The starting design is a nanobody that sits against the strands of a NIL domain from Sphingobacterium, touching it with all three CDR loops. Nothing here is measured: structures and effects on binding alike are a model's predictions.

Target: MKARQVLIFKSSVKTKDKKNFLMQLLHAHLPQVQSATVDLDDEDSIFRVETEDCSVDLLTDFLRKHGIRIDFLARFIVA

Starting nanobody: QVQLVESGGALVQPGGSLRLSCAASGFTFIFFAMRWYRQAPGKEREWVAGIYIQYGIVSYEDSVEGRFTISRDDARNTVYLQMNSLKPEDTAVYYCTKLVFDDRTLGFYAYWGQGTQVTVSS

Computed backbone of the complex, before any changes:
């Protein structure tokens, strides 16, 4: 049984339209992302991802190709 | 109980320097970040600087970058804000926060200090 993780990123997502675009990309292309949020009111637009096996580098590179910059801040293993 | 204690605020002349401290006491748990905010009279609170603990990533609001430096002393559970080249517009109450990851809700909540007054008189 794989451990569930929460990955936390700083993001370039500053508008509701870009947030919707990001969520559409994750839904369409990254089924290993179980849940995701962006806090548009946070100073760093914190992007939170729940997953069992998503690669930080793969996610970062994928989103960069679609004009979204994320910077990895933390990983939490959750039971 | 006591959550966060800021100190180091003072009256200083333009061009001067101050070092603010933010010490946490009374509990220890996994935390994510510490941040400084400030609020001038009649204005909304604004973010100044932050440090993300796991990888030591720092960030600054544009108007203070190059003048302010955030740092930490993990042994004392304390974060510092070194403020150089102070300007009258830096006059504010400075607050520190501690962002804590809640592994039950998978979210964050913030603890706030009571603030320390910095006054830069022209």
């Amino acid at each position: 049984m794989k451990a569930r993780q929460v990955l936390i990123f700083k993001s370039s997502v500053k508008t509701k339209d870009k947030k919707n675009f990001l969520m559409q990309l994750l839904h369409a292309h990254l089924p290993q992302v179980q849940s995701a949020t962006v806090d548009l009111d946070d100073e760093d637009s914190i992007f939170r991802v729940e997953t069992e096996d998503c690669s930080v580098d793969l996610l970062t590179d994928f989103l960069r190709k679609h004009g979204i910059r994320i910077d990895f801040l933390a990983r939490f293993i959750v039971a | 109980q006591v959550q966060l204690v800021e100190s180091g605020g003072a009256l200083v002349q333009p061009g001067g320097s101050l070092r603010l401290s933010c010490a946490a006491s009374g509990f220890t748990f996994i935390f994510f970040a510490m941040r400084w905010y400030r609020q001038a009279p009649g204005k909304e609170r604004e973010w100044v600087a932050g440090i993300y603990i796991q990888y030591g990533i720092v960030s600054y609001e544009d108007s203070v970058e190059g003048r302010f430096t955030i740092s930490r002393d993990d042994a004392r559970n304390t974060v510092y804000l070194q403020m150089n080249s102070l300007k009258p517009e830096d006059t504010a109450v400075y607050y520190c926060t501690k962002l804590v990851f809640d592994d039950r809700t998978l979210g964050f909540y913030a603890y706030w200090g009571q603030g320390t007054q910095v006054t830069v008189s022209s």

Numbering is sequential along each chain, not by an antibody scheme. CDR1 and CDR3 cover a hydrophobic patch around target Val6, Ile8 and Phe76, while CDR2 lies along target Phe72 to Arg75. At an acidic target loop, binder Arg35 forms a salt bridge with Asp42, and binder Trp47 rests against Glu43. Each variant makes one substitution in the incumbent, the best nanobody so far.

Q: What does Tyr52Ile do in CDR2?

A: It is expected to reduce affinity sharply. The tyrosine hydrogen-bonds to target Asp44 and lies against Ile46 and Leu73, whereas the variant has no reliable binding pose. Isoleucine lacks the hydroxyl and probably the reach that this site calls for.

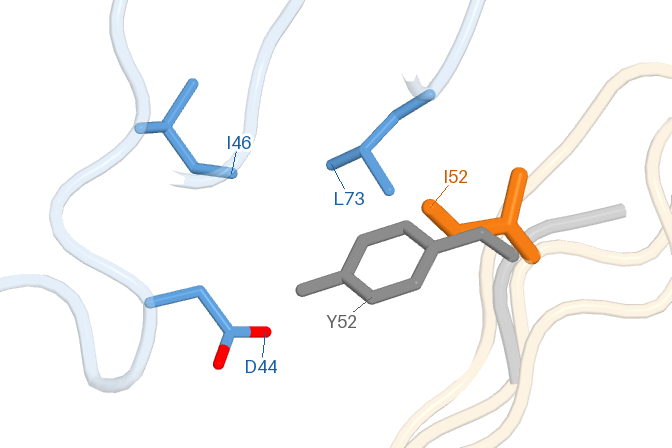
Tyr52Ile is overlaid on the incumbent's pose, with the old side chain gray, the new one orange, and target Asp44, Ile46 and Leu73 blue. In every panel, a dashed line is a polar contact in that particular model; some don't hold up in repeat predictions, and the text doesn't count them.

Q: How does Phe32Asn fare in CDR1?

A: It is predicted to diminish binding greatly. The phenylalanine nestles among target Ile8, Leu73, Ala74 and Phe76. A small, polar amide likely suits these nonpolar neighbours poorly, and the variant cannot be placed with confidence.

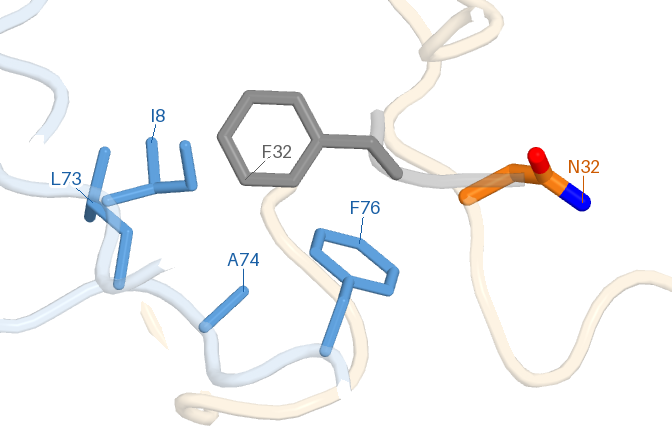
Phe32Asn is overlaid on the incumbent's pose beside target Ile8, Leu73, Ala74 and Phe76.

Q: What about Tyr55Ile in CDR2?

A: Predicted affinity is about the same, so the incumbent stays. Isoleucine touches target Phe72 and Leu73, as tyrosine does, which suggests that this contact does not need an aromatic ring.

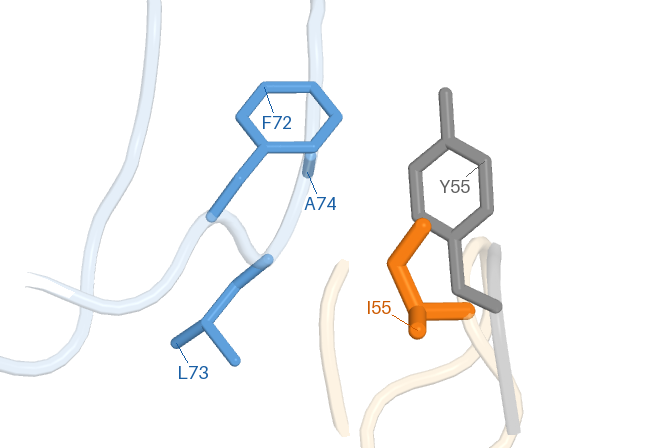
Tyr55Ile is shown with target Phe72, Leu73 and Ala74.

Q: What follows from Leu106Pro in CDR3?

A: The substitution is expected to reduce affinity severely. The leucine contacts target Val6, Glu50 and Val78, and its backbone hydrogen-bonds to target Arg48. Proline constrains the backbone and has no amide hydrogen, so it may disrupt this arrangement, though its own pose is uncertain.

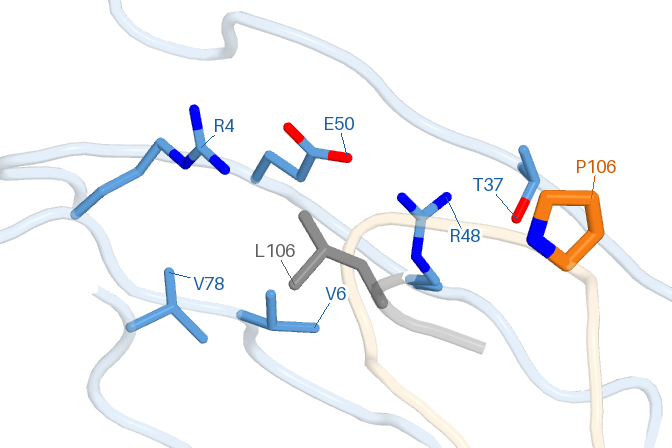
Leu106Pro is overlaid on the incumbent's pose near target Val6, Arg48, Glu50 and Val78.

Q: And Leu106Trp at the same position?

A: It is predicted to diminish binding, though less than proline does. No dependable pose emerges. Tryptophan keeps an ordinary backbone but may be too bulky for leucine's place against target Val6 and Val78.

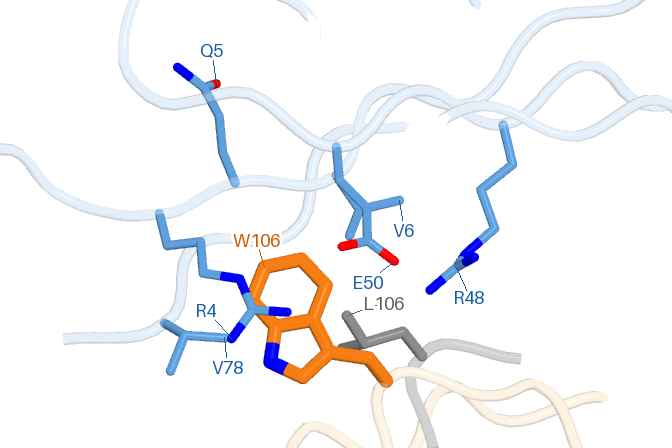
Leu106Trp appears with target Val6, Arg48, Glu50 and Val78.

Q: Back in CDR1, what does Phe32Met do?

A: It is expected to reduce affinity greatly, and its contacts cannot be assigned reliably. Methionine is nonpolar but flexible, so the patch around target Ile8 and Phe76 seems to need the flat ring's shape as well as its hydrophobicity.

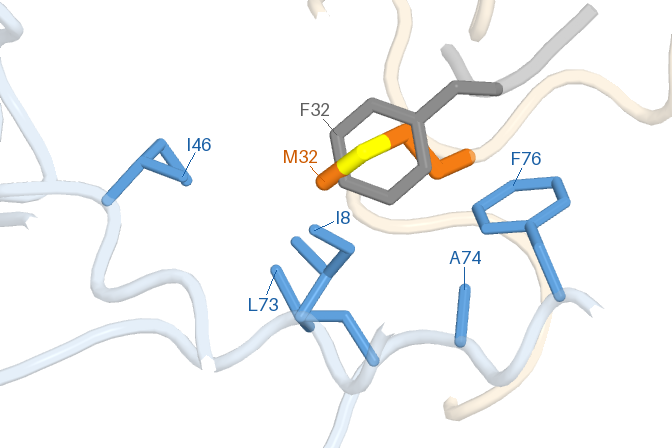
Phe32Met is shown among target Ile8, Ile46, Leu73, Ala74 and Phe76.

Q: How does Gln54Trp in CDR2 compare?

A: It is predicted to diminish binding. Glutamine rests on target Ala74 and hydrogen-bonds to the backbone of Arg75. The variant's placement is unclear, but a rigid indole probably cannot reproduce that bond's geometry.

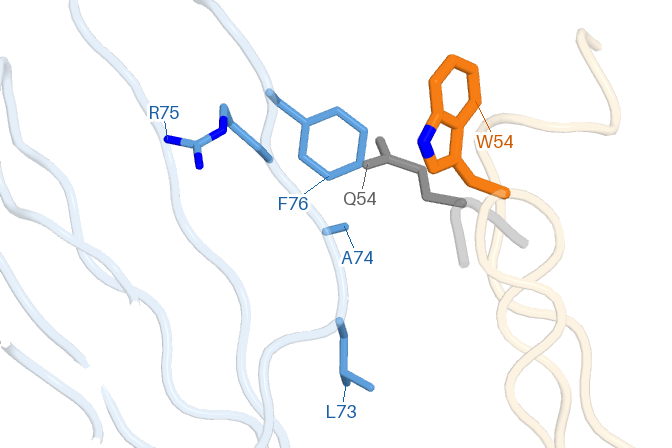
Gln54Trp is overlaid on the incumbent's pose along target Leu73 to Phe76.

Q: What about Gln54Val?

A: This is expected to reduce affinity sharply, again without a trustworthy pose. Valine is short and its side chain cannot hydrogen-bond, so it presumably gives up the link to target Arg75.

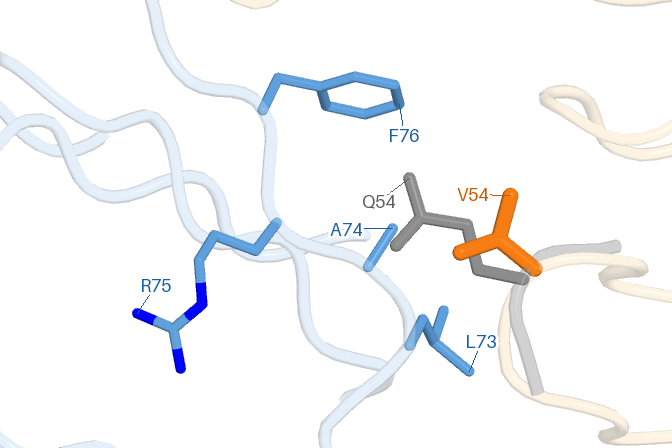
Gln54Val is overlaid on the incumbent's pose along target Leu73 to Phe76.

Q: Next door, what does Tyr55Thr do?

A: It is predicted to boost binding greatly, and this variant becomes the incumbent. Threonine keeps the contacts with target Phe72 and Leu73 and adds a hydrogen bond to the Leu73 backbone. Since the similarly branched isoleucine makes little difference, the likely cause is a hydroxyl held close to the main chain.

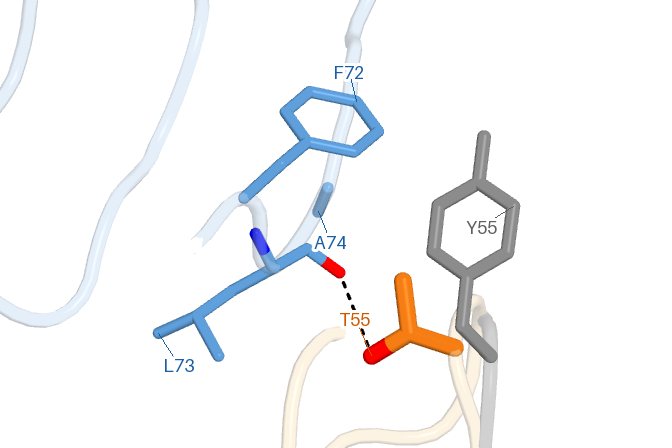
Tyr55Thr appears with target Phe72, Leu73 and Ala74.

Q: With Thr55 carried forward, how does Phe29Pro fare in CDR1?

A: Expected affinity is essentially unchanged, and the substitution is not kept. Neither residue makes lasting contact with the target, which may explain the tolerance.

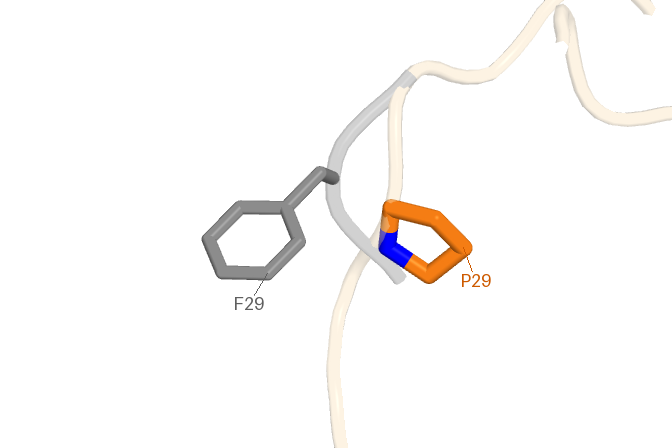
Phe29Pro is shown with no target residue near enough to draw.

Q: What is the effect of Phe32Tyr?

A: It is predicted to diminish binding severely. The ring still meets target Ile8, Ala74 and Phe76 but leaves Leu73, and binder Leu106 loses contact with target Glu50. Making room for a hydroxyl in this nonpolar site may shift the nanobody.

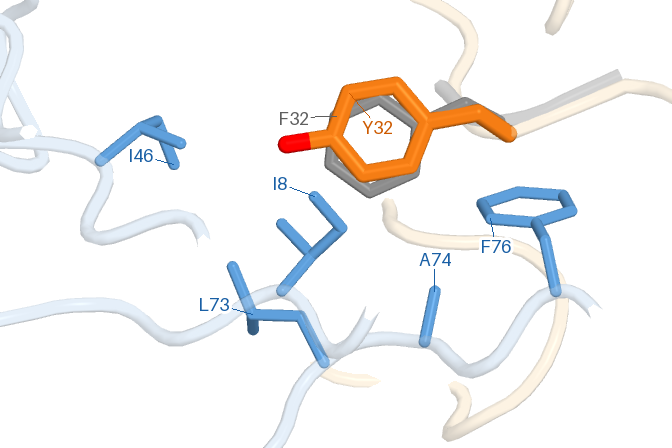
Phe32Tyr is shown among target Ile8, Ile46, Leu73, Ala74 and Phe76.

Q: How does Gln54Leu compare with the incumbent?

A: It is expected to reduce affinity greatly, and the pose becomes uncertain. Leucine is close to glutamine in size, which points to the amide's bond with the target Arg75 backbone as the missing ingredient.

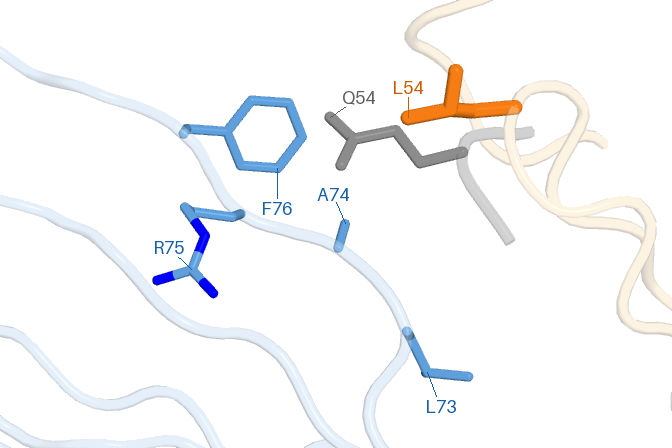
Gln54Leu is overlaid on the incumbent's pose along target Leu73 to Phe76.

Q: What does Phe108Glu do in CDR3?

A: It is predicted to diminish binding sharply. Phenylalanine covers target Ile8 and Phe76, while the variant finds no convincing pose. Burying a carboxylate against those nonpolar side chains would probably be costly.

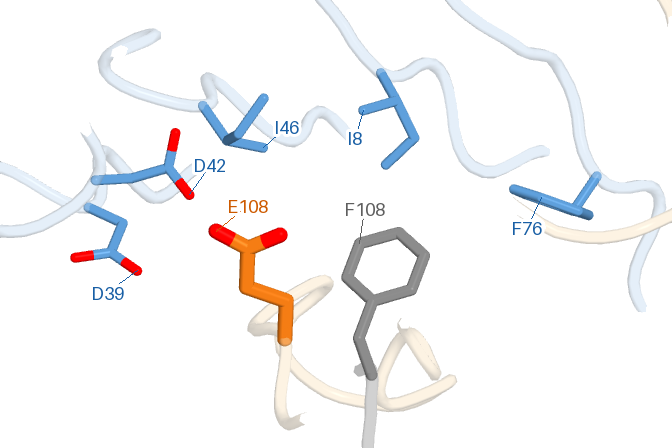
Phe108Glu is overlaid on the incumbent's pose near target Ile8, Asp39, Asp42, Ile46 and Phe76.

Q: And Phe31Asp in CDR1?

A: It is expected to enhance affinity, and it joins Thr55 in a new incumbent. Both the old and new residues only graze target Phe76, so the contacts do not explain the gain.

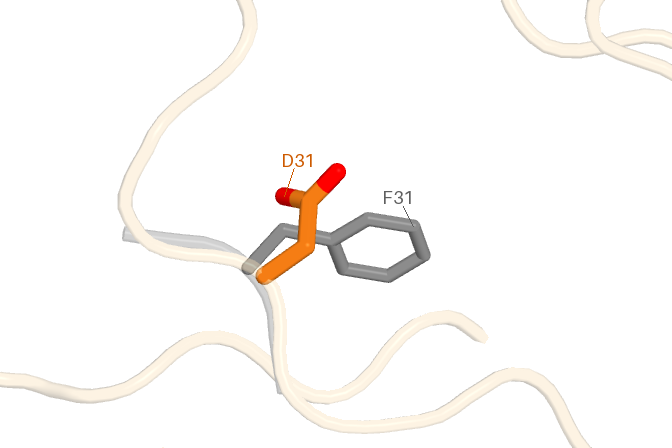
Phe31Asp is shown with no target residue near enough to draw.

Q: What follows from Tyr52Phe?

A: It is predicted to diminish binding greatly. The ring touches target Asp44 and Leu73, but the hydrogen bond to Asp44 and the contact with Ile46 are gone. Binder Ser59 also loses the hydrogen bonds it makes to target Lys10 and Asp44 in the incumbent. The tyrosine hydroxyl thus appears to support a small polar network.

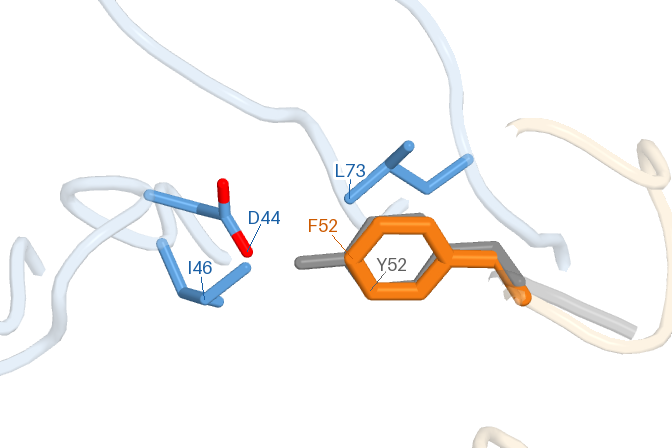
Tyr52Phe appears with target Asp44, Ile46 and Leu73.

Q: How does Phe32Trp fare?

A: It is expected to reduce affinity severely. Tryptophan keeps target Ile8 and Phe76 but loses Leu73 and Ala74. Binder Phe108 gains a contact with target Arg48, yet binder Ser59 parts from target Lys10, and binder Leu106 from target Val6 and Glu50. The larger ring seems to push the other loops out of position.

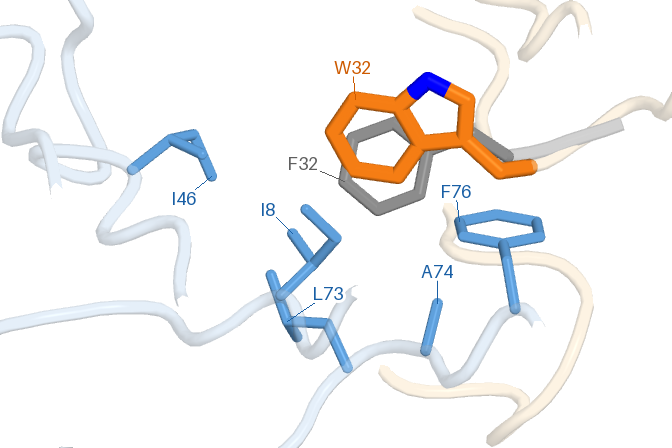
Phe32Trp is shown among target Ile8, Ile46, Leu73, Ala74 and Phe76.

The best design overall carries Tyr55Thr and Phe31Asp. Its interface is modelled with confidence, and it is predicted to bind far better than the start.

Final nanobody: QVQLVESGGALVQPGGSLRLSCAASGFTFIDFAMRWYRQAPGKEREWVAGIYIQTGIVSYEDSVEGRFTISRDDARNTVYLQMNSLKPEDTAVYYCTKLVFDDRTLGFYAYWGQGTQVTVSS

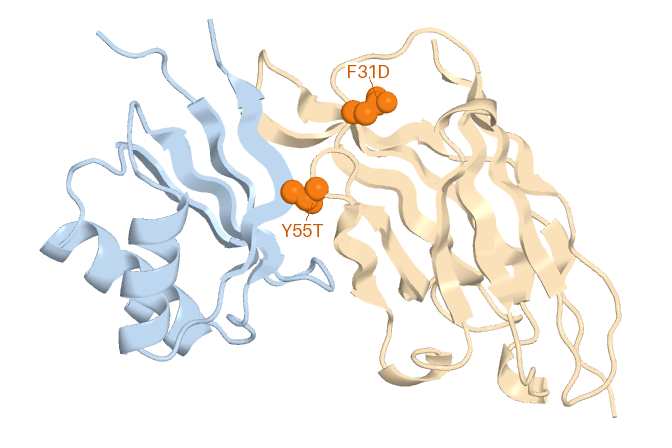
The final complex has the target in pale blue and the binder in pale orange, with the Phe31Asp and Tyr55Thr side chains as orange spheres.

Against this target, the predictions favor a closely fitted hydrophobic centre. Binder Phe32 and Phe108 cover target Ile8 and Phe76, flanked by binder Ile30 and Phe101, while binder Leu106 lies on target Val6 and Val78 and bonds through its backbone to Arg48. At position 32, phenylalanine far outperforms every alternative tried, even other aromatics.

Around that centre, they favor well-placed polar groups on the binder: Gln54 and Thr55 for the target backbone at Arg75 and Leu73, and Tyr52 for target Asp44. Binder Ser59 and Arg35 add polar contacts, though no variant tests them directly. At the fringe, binder position 31 does better with aspartate than phenylalanine.

The predictions argue against nonpolar replacements at binder positions 52 and 54, a reshaped side chain at 32, proline or tryptophan at 106, and a negative charge at 108.